Mutations in a nanobody designed against a Rickettsia YafQ family toxin

The target is a YafQ family toxin from a type II toxin-antitoxin system of an unclassified Rickettsia: MTFRILSTNKFDKEFKLMLKRGKDRKKLDKFIDLIEKGLNQDVEYHLLLPNKYRLHKLSNNYSALWECHLEPDWLLVFELNNKTLILENTGSHSDLFKSTKQNAKHYVKT

The starting nanobody, numbered sequentially along its chain, is: QVQLVESGGGSVQAGGSLRLSCAASGSTSEISIMGWFRQAPGKEREGVAALRIYNGRTYYANSVKGRFTVSLDNAKNTVYLQMNSLKPEDTALYYCAAIVLVRTLNLDEEEYDYWGQGTQVTVSA

Modelled complex:
């Protein structure tokens, strides 16, 4: 089965904003390459990720929703199912976990 | 923004070779995938080859596999299409295109954000 990458329209907007802020896209590209290598070896992607990514699960429900750090304050929220990587959100902690009650409820760390 | 300029088109007899170039300028660090497309007269545009910038992986249409090679000179922001063993049915206007978002390597023209104006390739029998 071929590795696929999908992204949401929201992710695309957020990614463009991070590039405009001067973030280096190669850090995301490297993360994606690591995920693909893990899938091609039938190894869980978390077994191949360096500790600096601080990978952790965001939800205890039925979704495979995860969060990792491309930089200390550059987060990536994604789903990985059946060799499909779904890029959901990216941004700073403030962008994704803003302290206002309305914004802070998008994601809950587990 | 990204600008793409193709060059290297021309006329050649069947069995011959040509190398197309596509020079990218502008916000080139944002490009994730470069692709080549072609359109013969009266036909729809079709994908030919694509290359993922970060890791150099390539994907080819079945009609050109083994005859065409896409490659990258990252220092010059230039992608090449080496076309060998050319056939009359390879006659077309060849376009360079780029994807600036994060996508699977593909030849689906609707996924491509920026396009060049094209360079003509003519292969005579």
């Amino acid at each position: 089965m071929t590795f696929r990458i999908l992204s949401t329209n929201k992710f695309d907007k957020e990614f463009k904003l991070m590039l405009k802020r001067g973030k280096d896209r190669k850090k995301l590209d490297k993360f994606i390459d690591l995920i693909e290598k893990g899938l091609n070896q039938d190894v869980e992607y978390h077994l191949l990720l360096p500790n600096k990514y601080r990978l952790h699960k965001l939800s205890n429900n039925y979704s495979a929703l995860w969060e990792c750090h491309l930089e200390p304050d550059w987060l990536l929220v994604f789903e990985l199912n059946n060799k499909t990587l779904i890029l959901e959100n990216t941004g700073s902690h403030s962008d994704l976990f803003k302290s206002t009650k309305q914004n802070a409820k998008h994601y809950v760390k587990t | 923004q990204v600008q793409l300029v193709e060059s290297g088109g021309g006329s050649v007899q069947a069995g011959g070779s040509l190398r197309l170039s596509c020079a990218a300028s502008g916000s080139t660090s944002e490009i994730s995938i470069m692709g080549w497309f072609r359109q013969a007269p009266g036909k729809e545009r079709e994908g030919v080859a694509a290359l993922r910038i970060y890791n150099g992986r390539t994907y080819y249409a079945n009609s050109v596999k083994g005859r065409f090679t896409v490659s990258l000179d990252n220092a010059k922001n230039t992608v090449y299409l080496q076309m060998n063993s050319l056939k009359p049915e390879d006659t077309a206007l060849y376009y360079c295109a780029a994807i600036v978002l994060v996508r699977t390597l593909n030849l689906d023209e609707e996924e491509y954000d920026y396009w060049g104006q094209g360079t003509q390739v003519t292969v005579s029998a």

Nothing here was measured in the lab: the structures are computed, and each effect is judged from a prediction of the interface.

The first mutant changes the nanobody's arginine 57 to lysine, in CDR2, and predicted binding is about the same. Arg57 forms a salt bridge with the target's Glu36, and Lys57 makes the same bridge. Either positive group seems able to serve this glutamate. With nothing gained, the parent sequence keeps arginine.

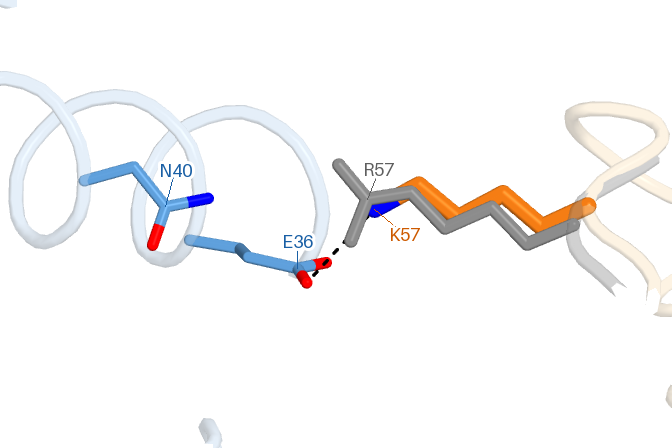
Arginine 57 to lysine beside the target's Glu36 and Asn40, with the old side chain in gray, the new one in orange and target residues in blue. Here and below, any dashes link polar atoms that lie close in one sampled model; the text goes by what most predictions agree on, which may be fewer bonds.

Arginine 52 to leucine, also in CDR2, is predicted to bind more weakly. Arg52 only grazes the target's Ile5, and the mutant cannot be placed on the target with confidence. So light a contact does not explain the loss. The arginine may contribute through its charge or by supporting neighboring loops, and it stays.

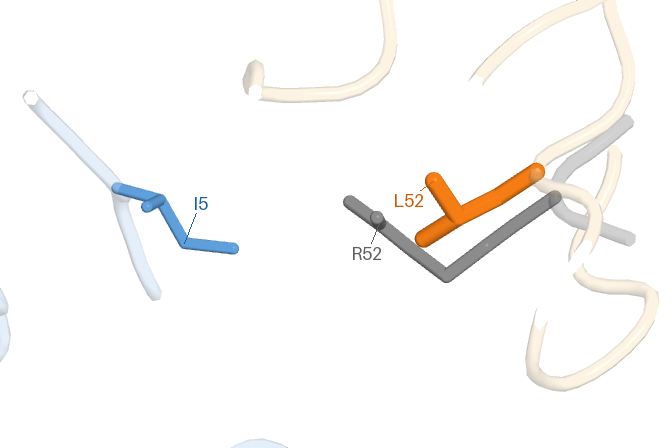
Arginine 52 to leucine, shown with the target's Ile5.

In CDR3, threonine 104 to tyrosine gives a large predicted loss. Thr104 hydrogen-bonds to the backbone of the target's Ile5, which lies in a strand, while the tyrosine mutant has no reliable pose. Threonine holds its hydroxyl close to the main chain, whereas tyrosine carries it at the far end of a ring. The ring probably cannot fit where such a close approach to the strand is needed.

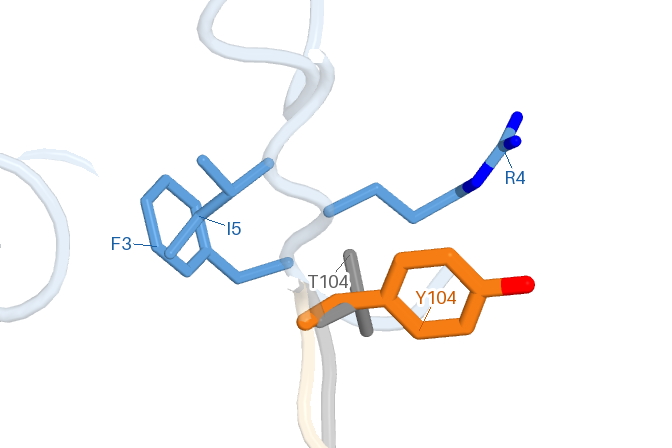
Threonine 104 to tyrosine, with the target's Phe3, Arg4 and Ile5.

The next mutant combines tyrosine 54 to lysine in CDR2 with leucine 101 to asparagine in CDR3, and it is a much poorer predicted binder. In the parent sequence, Tyr54 lies against the target's helical residues Asp29, Lys30 and Asp33, and Leu101 rests on the target's Asp12 and Lys16. No dependable complex emerges for the mutant. Both mutations replace a good packing surface with a more polar side chain, but their shares of the loss cannot be separated.

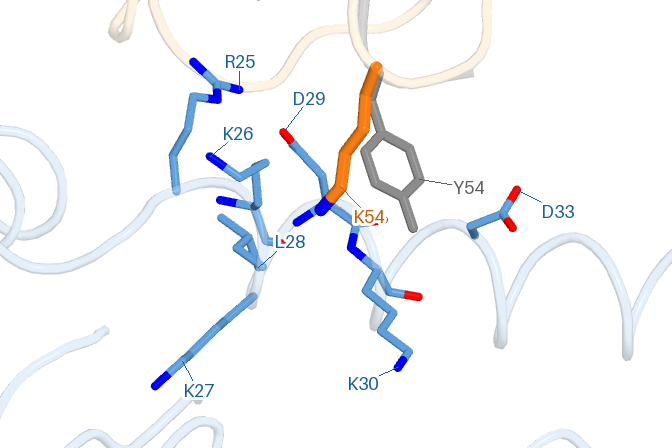
Tyrosine 54 to lysine, with the mutant laid onto the parent's pose beside the target's Arg25 to Lys30 and Asp33.

Arginine 52 to glycine is disfavored by the calculation. The faint contact with the target's Ile5 is again all that the arginine shows, and again the mutant's placement is uncertain. Since neither a hydrophobic side chain nor the absence of one replaces it, something particular to arginine, perhaps its charge or reach, appears to matter.

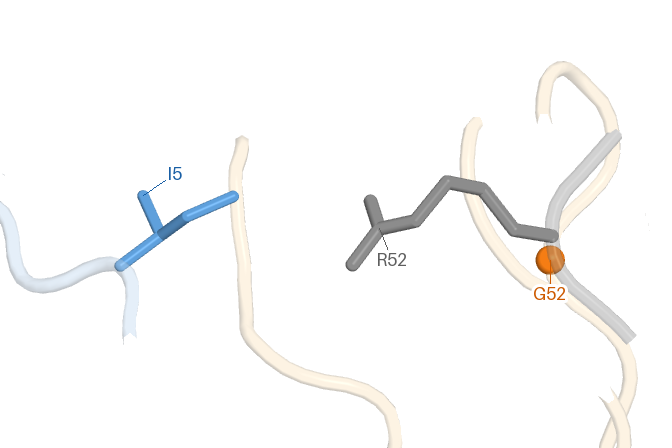
Arginine 52 to glycine, shown with the target's Ile5.

With arginine 103 to glycine in CDR3, the nanobody is predicted to bind more tightly. Arg103 makes a hydrogen bond to the target's Ser7 and a salt bridge with its Asp12, while Gly103 merely brushes the target's Ile5. The neighbors, however, shift. The nanobody's Leu101 gains packing on the target's Phe15, and its Thr104 gains packing on the target's Arg4. A backbone hydrogen bond to the target's Arg25 passes from the nanobody's Val100 to Leu101, and the nanobody's Glu30 loses contact with the target's Leu19. Glycine's small size and flexibility may let the loop settle in a way that outweighs the lost polar bonds. This mutant becomes the parent sequence.

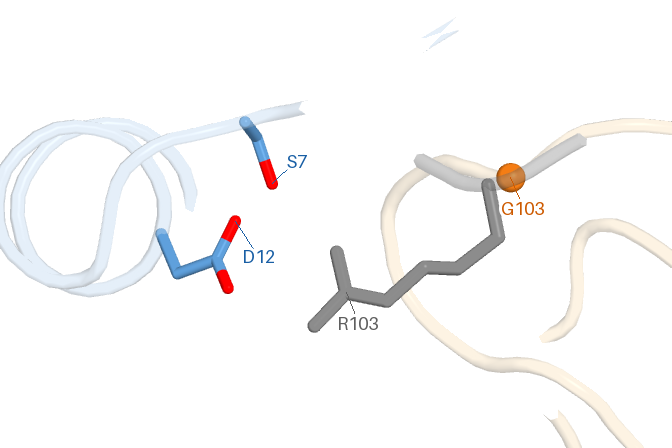
Arginine 103 to glycine, with the target's Ser7 and Asp12.

Serine 29 to asparagine in CDR1, together with arginine 57 to lysine, brings a predicted gain. Ser29 hardly reaches the target's Arg25, but Asn29 hydrogen-bonds to it through its own backbone. Lys57 preserves the salt bridge with the target's Glu36. Lysine alone made no real difference earlier, which points toward the asparagine, although that comparison used a different parent sequence. Because the new bond comes from the main chain, any benefit may lie in how the loop is positioned. Both mutations are carried forward.

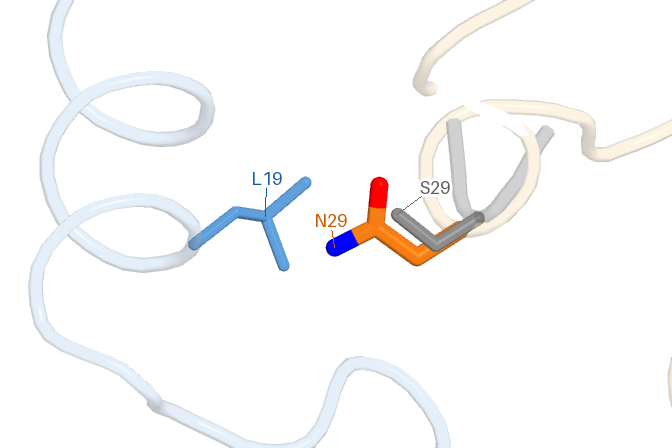
Serine 29 to asparagine, shown with the target's Leu19.

Changing isoleucine 31 to threonine in CDR1 leaves predicted binding essentially unchanged. Ile31 sits at the edge of contact with the target's Arg25, and Thr31 makes a backbone hydrogen bond to it. Both side chains branch at the beta carbon, so they may support a similar loop shape. An extra hydrogen bond in a model need not bring a net gain, and the parent sequence retains isoleucine.

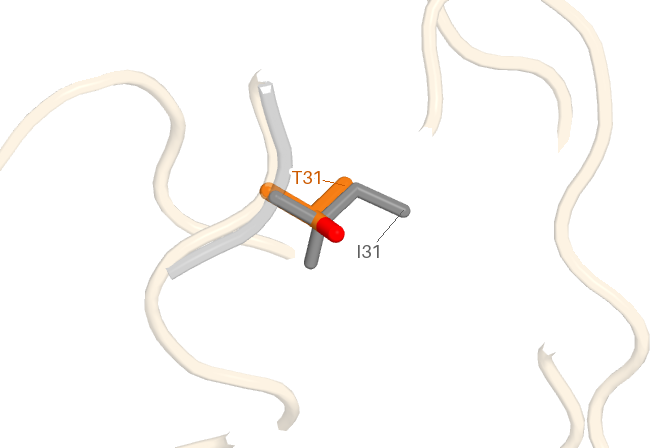
Isoleucine 31 to threonine, with no target residue close enough to be drawn.

Tyrosine 54 to isoleucine is strongly disfavored by the calculation. In the current parent sequence, Tyr54 packs against the target's Asp29 and Asp33. Ile54 keeps Asp29 and meets the target's Lys26, but no longer reaches Asp33. Hydrophobicity alone is evidently insufficient here. A short, branched side chain probably cannot cover successive turns of this charged helix as a flat ring with a polar tip does.

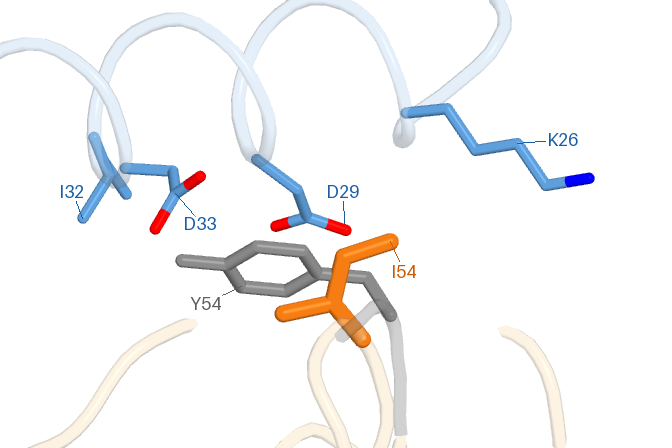
Tyrosine 54 to isoleucine, with the target's Lys26, Asp29, Ile32 and Asp33.

Tyrosine 54 to arginine is predicted to bind much more weakly. In place of the ring's packing on the target's Asp29 and Asp33, Arg54 lies against Asp29 and Ile32 and forms salt bridges with Asp33 and Glu36. Meanwhile the nanobody's Lys57 loses its own bridge to that glutamate. The arginine may compete for a partner that was already served, and exposed salt bridges often repay little of the cost of shedding water. Taken with the isoleucine result, this suggests that the ring's shape is what counts, and Tyr54 stays.

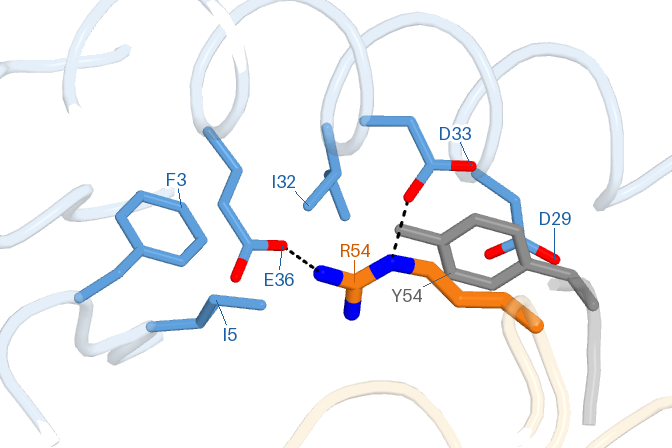
Tyrosine 54 to arginine, with the target's Phe3, Ile5, Asp29, Ile32, Asp33 and Glu36.

Pairing arginine 52 to glycine with leucine 101 to histidine produces a large predicted loss. The parent's Arg52 just skims the target's Ile5, while Leu101 packs on the target's Asp12 and Phe15 and bonds through its backbone to Arg25. The mutant's binding mode is unresolved. Gly52 alone caused a more moderate loss in an earlier parent sequence, so a polar histidine beside the target's phenylalanine may add to the damage, but histidine is not tested by itself.

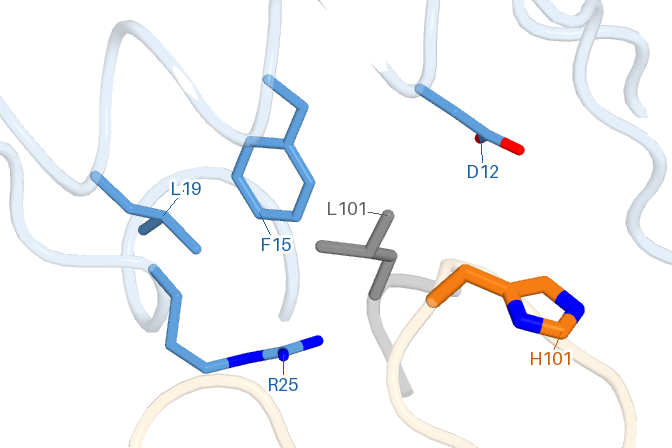
Leucine 101 to histidine, with the mutant laid onto the parent's pose beside the target's Asp12, Phe15, Leu19 and Arg25.

For leucine 101 to proline, the calculation shows no clear preference. Pro101 keeps leucine's packing on the target's Asp12 and Phe15 and the backbone hydrogen bond to Arg25, and it also touches Lys16. The nanobody's Ile31 gains a backbone bond to the target's Arg25 as well. Proline offers a compact nonpolar surface, and the loop apparently tolerates its restricted backbone here. The parent sequence continues with leucine.

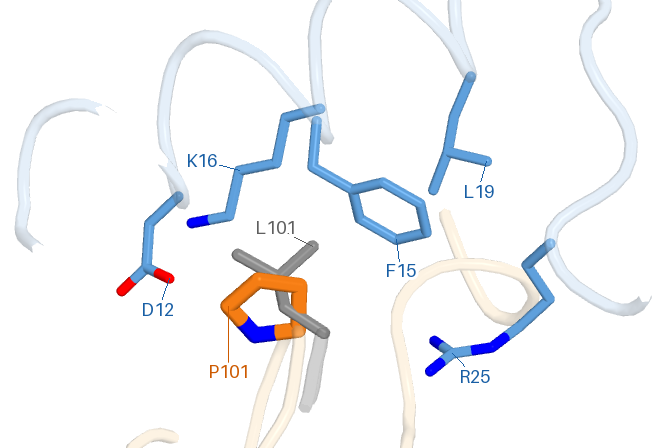
Leucine 101 to proline, with the target's Asp12, Phe15, Lys16, Leu19 and Arg25.

Glycine 103 to arginine, which restores the starting residue, makes a much poorer predicted binder. Glycine's slight contact with the target's Ile5 gives way to the original hydrogen bond with Ser7 and salt bridge with Asp12. Next door, the nanobody's Val102 leaves the target's Phe11 and packs on Phe15 instead. Glycine is thus preferred in both backgrounds. A plausible reading is that accommodating the arginine draws the loop out of its better hydrophobic fit.

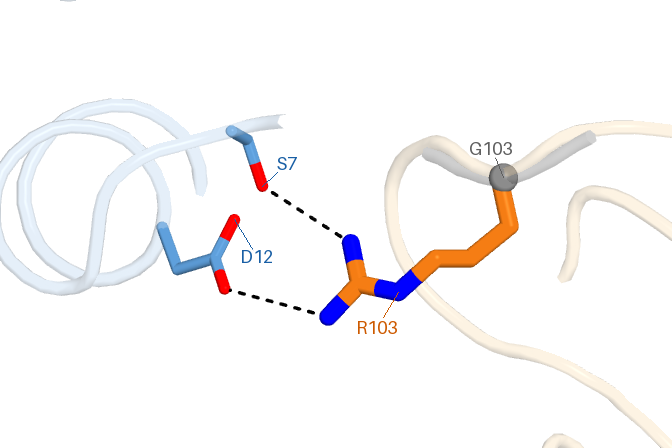
Glycine 103 to arginine, with the target's Ser7 and Asp12.

Isoleucine 31 to phenylalanine results in a predicted loss. Both side chains make only marginal contact with the target's Arg25, so the contacts offer no explanation. Given that threonine is tolerated, the position may prefer a smaller, beta-branched residue for the sake of the loop itself. Ile31 remains.

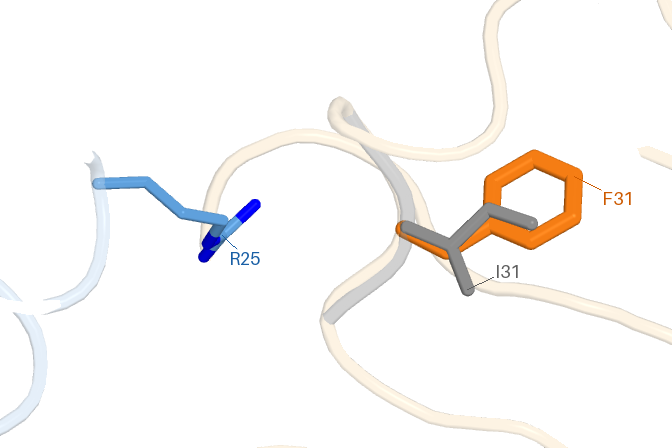
Isoleucine 31 to phenylalanine, shown with the target's Arg25.

A mutant carrying both lysine 57 to arginine and glycine 103 to proline is predicted to bind far more weakly. In the parent sequence, Lys57 pairs with the target's Glu36 and Gly103 lightly touches its Ile5, but the mutant gives no trustworthy pose to compare. Arginine and lysine were interchangeable at position 57 in the starting design, so suspicion falls on proline, which could deny CDR3 a conformation open to glycine. That remains an inference, since the mutations come together.

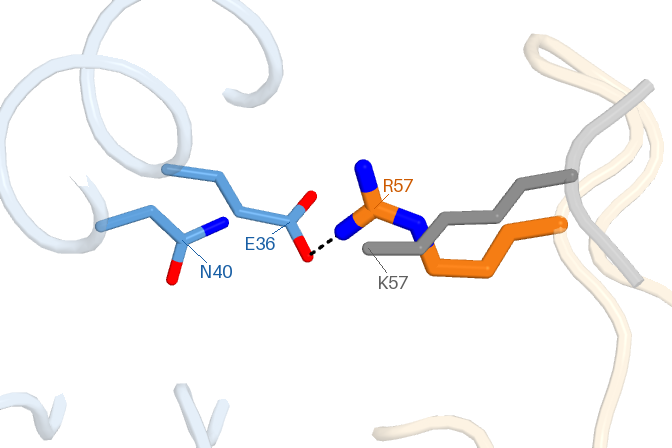
Lysine 57 to arginine, with the target's Glu36 and Asn40.

Asparagine 55 to aspartate in CDR2, combined with leucine 101 to aspartate, is heavily disfavored by the calculation. Asn55 hydrogen-bonds to the target's Asp33, and Leu101 lies on the target's Asp12 and Phe15 with its backbone bonded to Arg25. The mutant does not dock convincingly. Each mutation would put a negative charge beside a target aspartate, and Asp101 also gives up nonpolar packing. Either or both could account for the loss, and neither is kept.

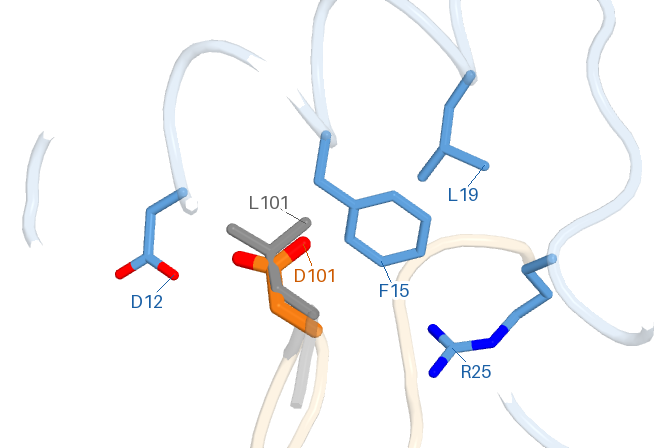
Leucine 101 to aspartate, with the mutant laid onto the parent's pose beside the target's Asp12, Phe15, Leu19 and Arg25.

Serine 32 to phenylalanine in CDR1 is favored by the calculation. Ser32 scarcely contacts the target's Arg25, whereas Phe32 packs against the target's Ile5, Arg25, Asp29 and Ile32. The nanobody's Tyr54 also picks up the target's Lys26, while its Glu30 loses contact with the target's Lys16. The ring appears to fill space that serine left open between strand and helix, covering hydrophobic isoleucines. The mutation is kept.

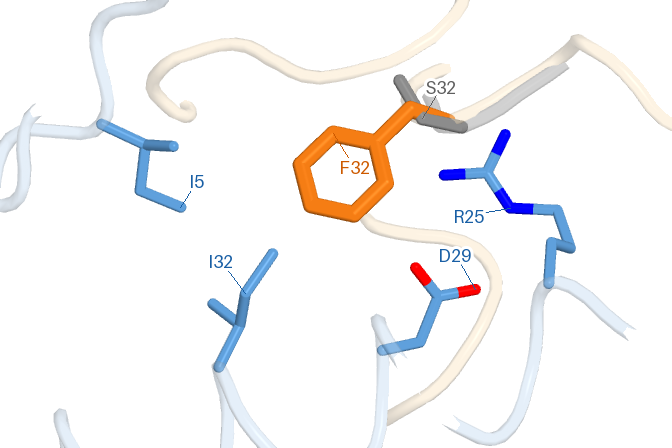
Serine 32 to phenylalanine, with the target's Ile5, Arg25, Asp29 and Ile32.

This mutant is the best design overall. It carries Asn29, Phe32, Lys57 and Gly103, has a confidently modelled interface, and is predicted to bind much more tightly than the starting nanobody. In this complex the nanobody's Arg52 forms a salt bridge with the target's Glu36, a possible clue to why replacing it was disfavored earlier.

The final sequence is: QVQLVESGGGSVQAGGSLRLSCAASGSTNEIFIMGWFRQAPGKEREGVAALRIYNGKTYYANSVKGRFTVSLDNAKNTVYLQMNSLKPEDTALYYCAAIVLVGTLNLDEEEYDYWGQGTQVTVSA

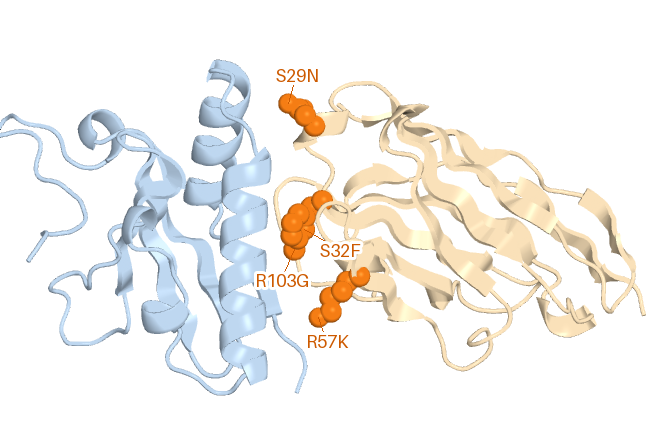
The whole final complex, with the target in pale blue, the nanobody in pale orange and the side chains that differ from the start as orange spheres.

Against this target, the predictions favor nonpolar packing bordered by well-placed polar contacts. The nanobody does best with an aromatic ring at position 32, against the target's Ile5 and Ile32, and with tyrosine at 54, along the helix from the target's Lys26 to Asp33. In CDR3, leucine or proline at 101 covers the target's Phe15, and Val102, which was never varied, meets its Ile5, Phe11 and Leu87. Glycine is preferred at 103, and the small, polar threonine at 104 bonds to the target's strand.

Around this packing, the models place the nanobody's Arg52 and a lysine or arginine at 57 against the target's Glu36, and its neutral Asn55 against the target's Asp33. The backbones of nanobody residues 29, 30 and 101 hold the target's Arg25. The predictions argue against large rings at nanobody positions 31 and 104, and against giving up Arg52 or Tyr54. With less certainty, because they were only tried in pairs, they disfavor polar residues at 101, aspartate at 55 and proline at 103. They also warn against choosing a residue for its salt bridges alone: arginine makes them at both 54 and 103, yet at each position it is the poorer predicted choice.